# Changing an antibody Fv against a DUF3887 domain-containing protein

The target is a DUF3887 domain-containing protein from Flavobacteriales.

Target sequence: MKLQIHILLAGLLLFLNGVSKAQEVSNRKAVNDTLNYLKKFETNKEKYVGKSFSRLLKDLAQMHPKTAKSTFNDDQARSIPSTIFGFSGKAPDSGNEIILLVKWKADNIPTTPIEFSEQEHNYRFTVSEKNFFMKKVVKDIIVYK

Starting Fv, numbered sequentially along each chain: VH: QVQLQQPGTDLVKPGASVKLSCKASGYTFTDLLMHWVKQRPGQGLEWIGNINPRTGKINQNEKFKNKATLTVDKSSSTAYMHLSSLTSEDSAVYYCAIRLDDVLYWGQGTTLTVSS VL: DIVMTQSQKFMSTSVGDRVSVTCKASQNIGSYLAWYQQKPGQSPKALIYSASSRASGVPDRFTGSGSGTDFTLTISDVQSEDLTEYFCEQYYNKALTFGGGTKLEIK

Predicted starting complex, target first:
Amino acid sequence: MKLQIHILLAGLLLFLNGVSKAQEVSNRKAVNDTLNYLKKFETNKEKYVGKSFSRLLKDLAQMHPKTAKSTFNDDQARSIPSTIFGFSGKAPDSGNEIILLVKWKADNIPTTPIEFSEQEHNYRFTVSEKNFFMKKVVKDIIVYK
Amino acid sequence: QVQLQQPGTDLVKPGASVKLSCKASGYTFTDLLMHWVKQRPGQGLEWIGNINPRTGKINQNEKFKNKATLTVDKSSSTAYMHLSSLTSEDSAVYYCAIRLDDVLYWGQGTTLTVSS
Amino acid sequence: DIVMTQSQKFMSTSVGDRVSVTCKASQNIGSYLAWYQQKPGQSPKALIYSASSRASGVPDRFTGSGSGTDFTLTISDVQSEDLTEYFCEQYYNKALTFGGGTKLEIK
């Protein structure tokens, strides 16, 4: 009786530790797989640099952006040097999220409507944002955690 | 399916206040700004303002800054517009609206009548 | 504020005709323009967004055109249910503004 109870409790503790460890490994693997997938676009950036964003977006077929937040310069044109794209649906820069940073070639596309649209949609990547960014030319691609 | 439910009518006396409601469903309430628009009979549409349901931030037409106060209740997915010091000029249909995919989706509108 | 002008308040037409409703913006708004239909006692219904794109479920007889400051909603083969009111809207900036409306009436 007592020995069987100790064996059962020891077995249960080992099982619970094994389940917890397996969950941690599975979560870490999923994050690493996502990072590795997105890093390919940084590593292979020459395929996209100098091309419209639509080409990069088309090749992101396995992971569609869910958020986008642009940086606006303090110049008269309110130009956009870069936009960060998120894939989790969390607020941009909320931490523990893999980010695709796209730097844009300078252009003369008016930015008033996208600045408002990003605020209107709380930085959700909607058709409105997609249609705007598809016209822009990629200058650089950076992927980070 | 996006739905913005508004009461159909409200009748109030001059000088009183009213709180108009807009209950949202079919999307995540905190994802989009809620707009309010006034339409007087035989006249055009006037944008009153909007509120960000996530942050509470308000953008408002200056014409309405002393007339309308915008609030939200996240737990009920409901936006509110409080109109104060009512006059006959406030008699109108009031719409709530959201923009999704470059298209405004409109509530049914509340017809407010301020009777003298 | 960006002023949206629909110069014709009323237009007469007949079923089967082609009619064009115009809208002019006080400044360049690119293609950030929408068209709405409003029947009596109803809320506005979207027809066109981005100046020329048809909203879901809108018949092909409705077409939008223009960019910058001058915009047109064209209804080909007018139907009896089309004899109602049409508004333009700019969403170029956060202060939304609307045209005064154009009501299509039976000739």

All structures and effects on binding described here come from computational prediction, not from laboratory measurement.

## Round 1: Heavy-chain L33N and D102Q

The predicted grip of the heavy-chain L33N/D102Q variant loosens sharply relative to the starting design, our first reference. In the reference, Leu33 of CDR-H1 lies against target Glu120, and their backbones share a hydrogen bond. Asp102 of CDR-H3 hydrogen-bonds to target Ser128. The variant gives up a hydrophobic side chain and a negative charge, and it cannot be placed reliably on the target. Either change could be responsible, and neither is kept.

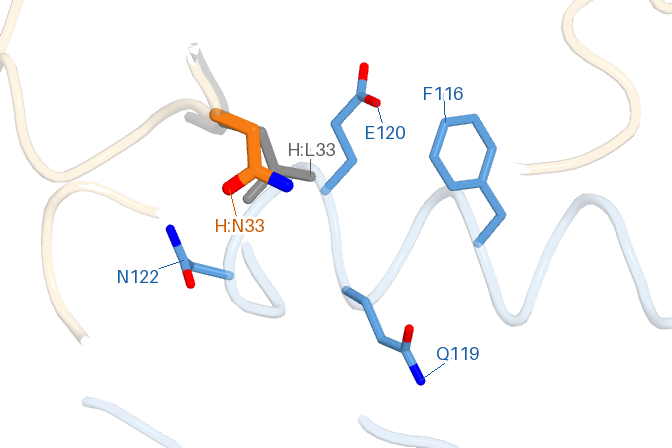
Heavy-chain L33N near target Phe116, Gln119, Glu120 and Asn122, with the old side chain in gray, the new one in orange and target residues in blue. Each close-up shows one of several predicted models, with close polar atoms joined by dashes; the text counts only contacts that most of the models share.

## Round 2: Heavy-chain D101E and light-chain Y32N

The variant carrying heavy-chain D101E and light-chain Y32N is expected to lose much of its affinity. Heavy-chain Asp101 only grazes target Val127, whereas light-chain Tyr32, in CDR-L1, rests on target Pro113. Aromatic rings pair well with proline, so the small, polar asparagine may be a poor substitute, though the longer glutamate could also contribute. No convincing complex emerges, and the reference stands.

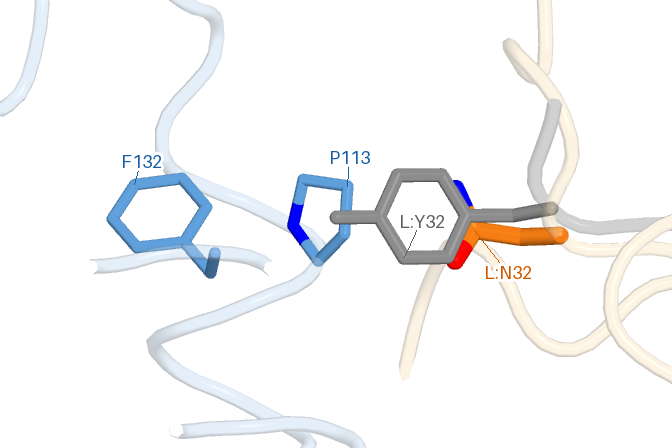
Light-chain Y32N beside target Pro113 and Phe132.

## Round 3: Heavy-chain R99D

With heavy-chain R99D, predicted binding holds roughly steady. Arg99 of CDR-H3 presses against target Glu120 and forms a salt bridge with it. Aspartate would put like charges together there, and the modelled antibody instead adopts a different pose, with Asp99 contacting target Arg28 through a new salt bridge. The similar outcome therefore does not show that the original site tolerates aspartate. Arg99 is retained.

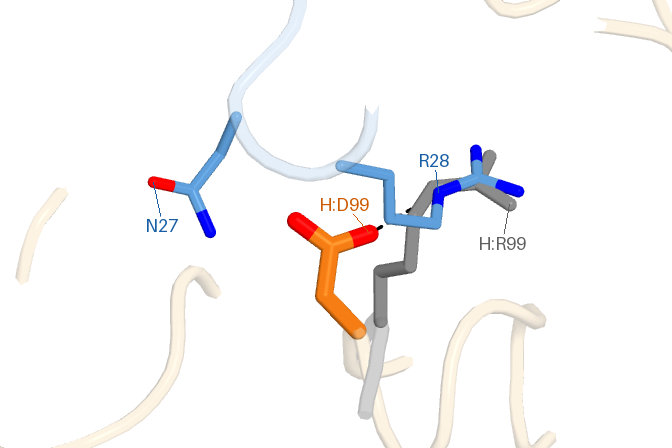
Heavy-chain R99D near target Asn27 and Arg28, with the old binder laid onto the new pose.

## Round 4: Heavy-chain D101P and D102V

Incorporating heavy-chain D101P and D102V is predicted to reduce affinity greatly. Asp101 has only its marginal contact with target Val127, but proline would restrict the backbone of CDR-H3. Valine at 102 cannot supply a side-chain hydrogen bond to target Ser128. Either effect might explain why no dependable binding mode is found, and both aspartates stay.

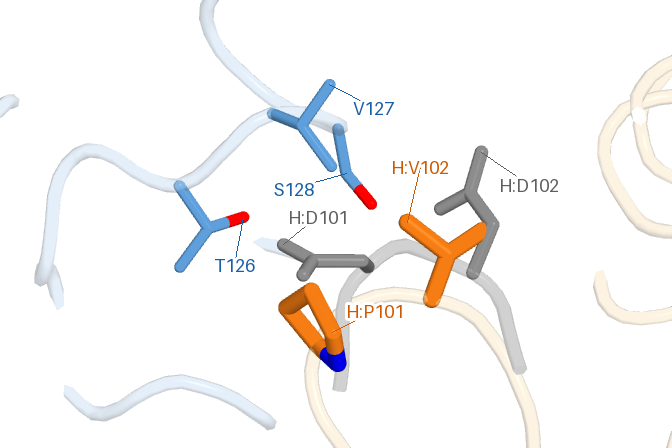
Heavy-chain D101P and D102V beside target Thr126, Val127 and Ser128.

## Round 5: Heavy-chain N50D

For modelled binding to the target, heavy-chain N50D is harmful. This CDR-H2 position just brushes target Phe116 both before and after the change, so the contacts do not explain the loss. One possibility is that a negative charge is costly beside a nonpolar ring. The reference keeps Asn50.

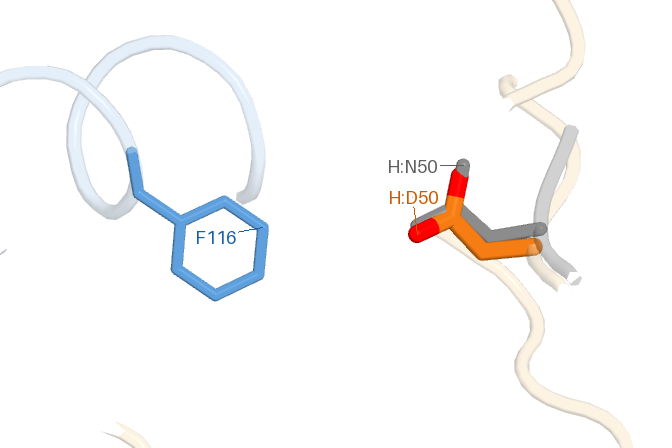
Heavy-chain N50D next to target Phe116.

## Round 6: Heavy-chain H35Y

The computed grip of the heavy-chain H35Y variant loosens severely. His35 of CDR-H1 hydrogen-bonds to target Glu120, and with tyrosine the antibody has no credible placement. Tyrosine can also donate a hydrogen bond, but its hydroxyl lies farther from the backbone and its ring needs more room. The site probably depends on the size and reach of histidine, which is retained.

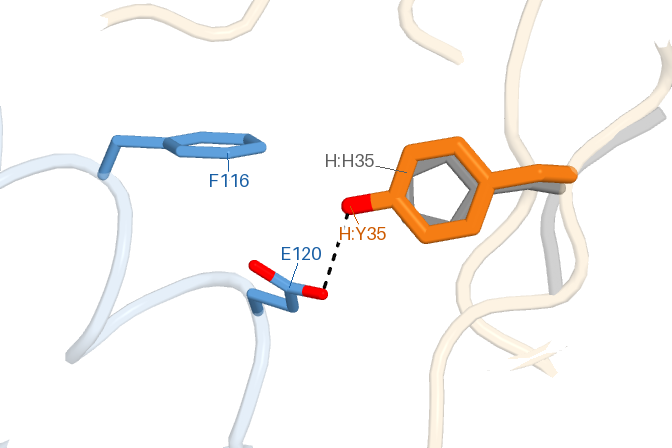
Heavy-chain H35Y near target Phe116 and Glu120.

## Round 7: Heavy-chain L33R

The heavy-chain L33R variant is predicted to lose a great deal of affinity. Arginine might seem a natural partner for target Glu120, yet no well-defined complex forms. Leu33 fits against that residue while their backbones hydrogen-bond, and a long, charged side chain may spoil this close fit. Together with round 1, this suggests a preference for compact, nonpolar packing. Leu33 stays.

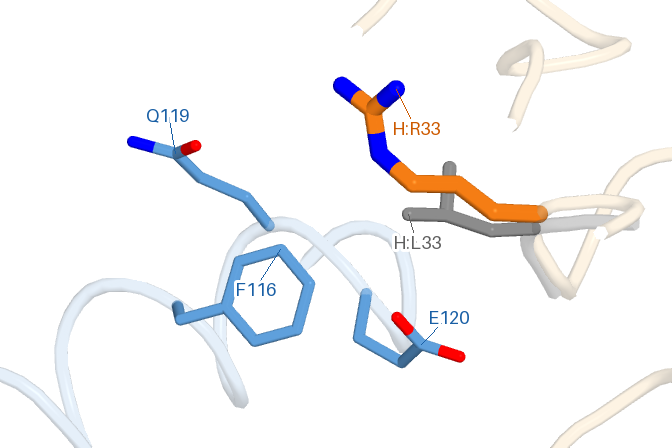
Heavy-chain L33R among target Phe116, Gln119 and Glu120.

## Round 8: Light-chain Y92I

With light-chain Y92I, predicted binding weakens drastically. Tyr92 of CDR-L3 covers target Thr112 and Pro113, both in a helix, whereas the variant's position on the target is uncertain. Isoleucine is hydrophobic but lacks tyrosine's flat face and hydroxyl, so hydrophobicity alone appears insufficient. The change is dropped.

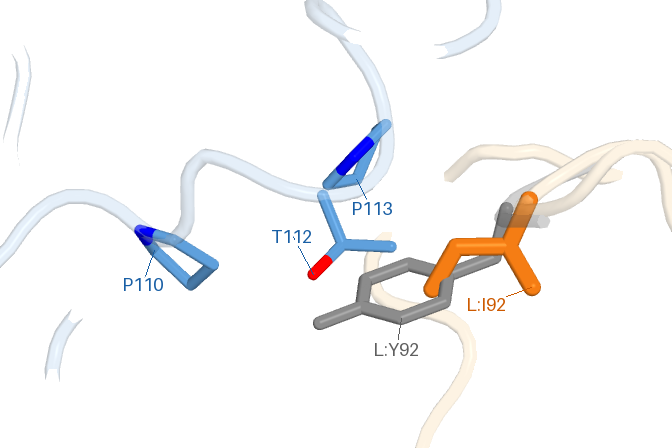
Light-chain Y92I beside target Pro110, Thr112 and Pro113.

## Round 9: Heavy-chain L33T and light-chain Y32F

Incorporating heavy-chain L33T and light-chain Y32F is expected to cut affinity steeply. Threonine offers less nonpolar surface than leucine to target Glu120. Phenylalanine preserves the ring that meets target Pro113 but removes its hydroxyl. The pair yields no trustworthy structure from which to separate these effects, and the reference is unchanged.

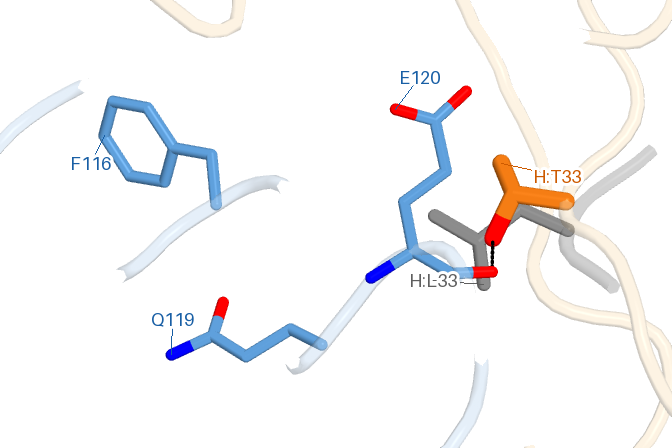
Heavy-chain L33T near target Phe116, Gln119 and Glu120.

## Round 10: Heavy-chain D31H and light-chain Y32L

For predicted binding, heavy-chain D31H combined with light-chain Y32L is very harmful. Heavy-chain Asp31, in CDR-H1, lies against Arg124 in a target loop and forms a salt bridge with it. Histidine removes the negative charge, while leucine takes away the light-chain ring at target Pro113. Either loss could account for the lack of a reliable complex, and both changes are discarded.

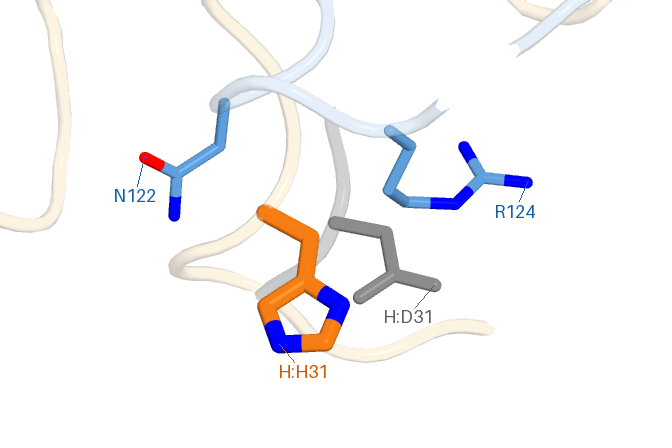
Heavy-chain D31H beside target Asn122 and Arg124.

## Round 11: Light-chain Y32F and L96Y

The modelled grip of the light-chain Y32F/L96Y variant loosens greatly. Leu96 of CDR-L3 makes only glancing contact with target Phe116, and a bulkier tyrosine may crowd its surroundings. Phe32 should still be able to meet target Pro113, but the prediction is too uncertain to show contacts. Because Y32F again has a partner change, the value of the Tyr32 hydroxyl remains unknown. Neither change is kept.

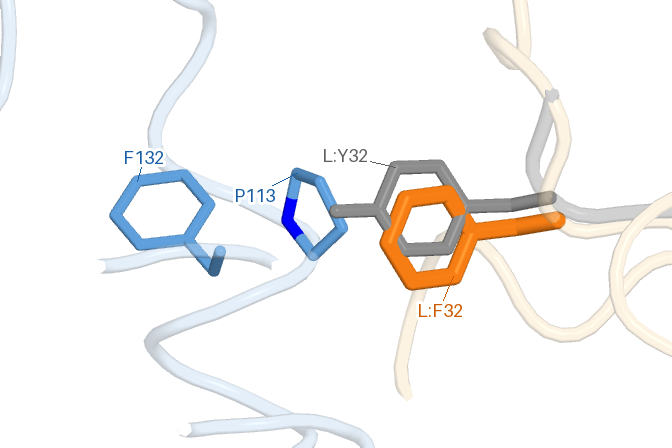
Light-chain Y32F near target Pro113 and Phe132.

## Round 12: Light-chain K94M

The light-chain K94M variant is predicted to gain affinity for the target. Lys94 of CDR-L3 lies against target Phe116; methionine keeps this contact and also reaches target Gln119 on the same helix. It resembles lysine in being long and flexible but carries no charge, which probably makes it easier to bury against an aromatic ring. This variant becomes the reference.

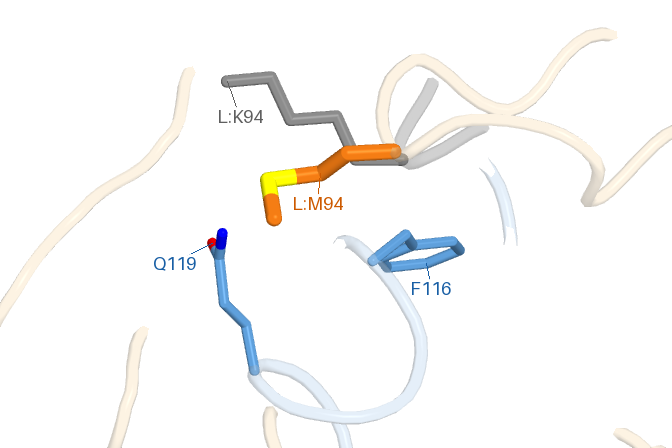
Light-chain K94M beside target Phe116 and Gln119.

## Round 13: Heavy-chain T30S and L33Q

With heavy-chain T30S and L33Q, computed binding weakens greatly. Ser30 preserves the backbone hydrogen bond that Thr30 makes to target Asn122. In the current reference, Leu33 nestles against both target Gln119 and Glu120. Gln33 keeps the packing and backbone hydrogen bond at Glu120, but trades the packing at Gln119 for a hydrogen bond to that residue's backbone. Light-chain Met94 also loses touch with Gln119.

The new hydrogen bond apparently does not repay the lost packing. This fits the other polar replacements of Leu33, although T30S cannot be excluded as a cause. The K94M design remains the reference.

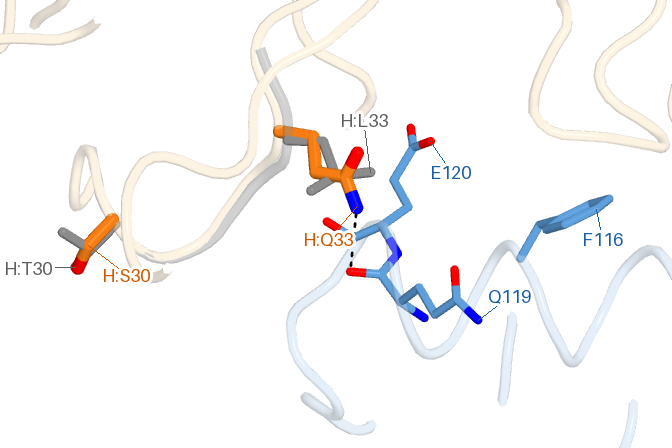
Heavy-chain L33Q and T30S, with target Phe116, Gln119 and Glu120.

## Round 14: Heavy-chain N52T

Incorporating heavy-chain N52T is expected to reduce affinity. Asn52 of CDR-H2 hydrogen-bonds to target Asn122, but the shorter threonine makes no lasting contact with the target. Heavy-chain Arg54 also stops resting on Asn122, and light-chain Met94 no longer reaches target Gln119. Asn52 thus seems to help position its neighbor as well as supplying its own bond, and it is retained.

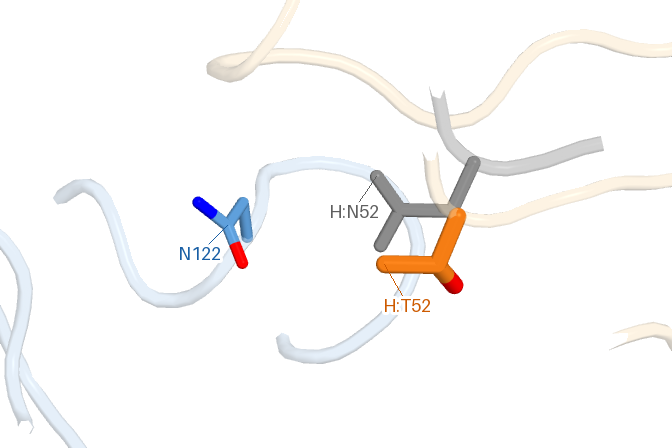
Heavy-chain N52T next to target Asn122.

## Round 15: Heavy-chain L32D and L100K

For predicted binding, the heavy-chain pair L32D and L100K is beneficial. In CDR-H1, Leu32 lies against target His121, whereas Asp32 forms a salt bridge with target Arg124. Neighboring Asp31 gains a backbone hydrogen bond to the same arginine. In CDR-H3, Leu100 has no persistent target contact, and Lys100 brings a potentially repulsive positive charge near Arg124.

The added bonds to Arg124 plausibly outweigh that repulsion, but neither change is tested alone, so neither can take the credit. Light-chain Met94 loses its contact with target Gln119, which suggests that this contact is dispensable. Both changes are carried forward.

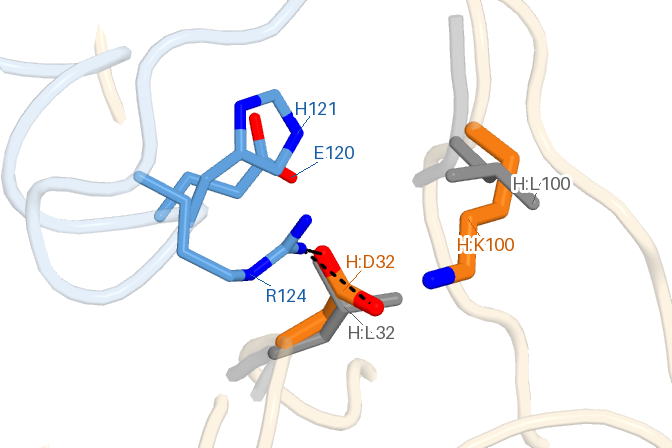
Heavy-chain L32D and L100K near target Glu120, His121 and Arg124.

## The final design and what the target wants

The best design combines light-chain K94M with heavy-chain L32D and L100K. It has a confidently modelled interface and is predicted to bind far better than the starting Fv.

Final sequence: VH: QVQLQQPGTDLVKPGASVKLSCKASGYTFTDDLMHWVKQRPGQGLEWIGNINPRTGKINQNEKFKNKATLTVDKSSSTAYMHLSSLTSEDSAVYYCAIRKDDVLYWGQGTTLTVSS VL: DIVMTQSQKFMSTSVGDRVSVTCKASQNIGSYLAWYQQKPGQSPKALIYSASSRASGVPDRFTGSGSGTDFTLTISDVQSEDLTEYFCEQYYNMALTFGGGTKLEIK

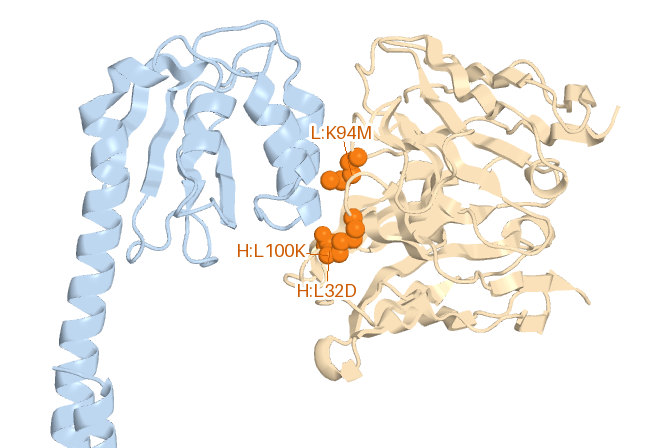
The final complex, with the target in pale blue, the binder in pale orange and the side chains that differ from the start as orange spheres.

On the target's helical surface, the predictions favor aromatic and nonpolar partners. Light-chain Tyr92 covers target Pro110, Thr112 and Pro113, and light-chain Tyr32 also meets Pro113, although its importance is never isolated. Target Phe116 suits uncharged neighbors: light-chain Met94 and Leu96, and heavy-chain His35.

At target Glu120, the favored arrangement is a hydrogen bond from heavy-chain His35, a salt bridge from heavy-chain Arg99, and close packing with a backbone hydrogen bond from heavy-chain Leu33. In the adjoining loop, target Asn122 takes hydrogen bonds from heavy-chain Asn52 and the Thr30 backbone, while target Arg124 pairs with acidic side chains at heavy-chain 31 and 32. Heavy-chain Asp102 adds a hydrogen bond to target Ser128.

The predictions argue against polar or charged replacements for heavy-chain Leu33, a bulkier ring at heavy-chain 35, a negative charge at heavy-chain 50, a shorter side chain at heavy-chain 52, and loss of the ring at light-chain 92. Reversing the charge at heavy-chain 99 shifts the modelled pose with no clear predicted gain.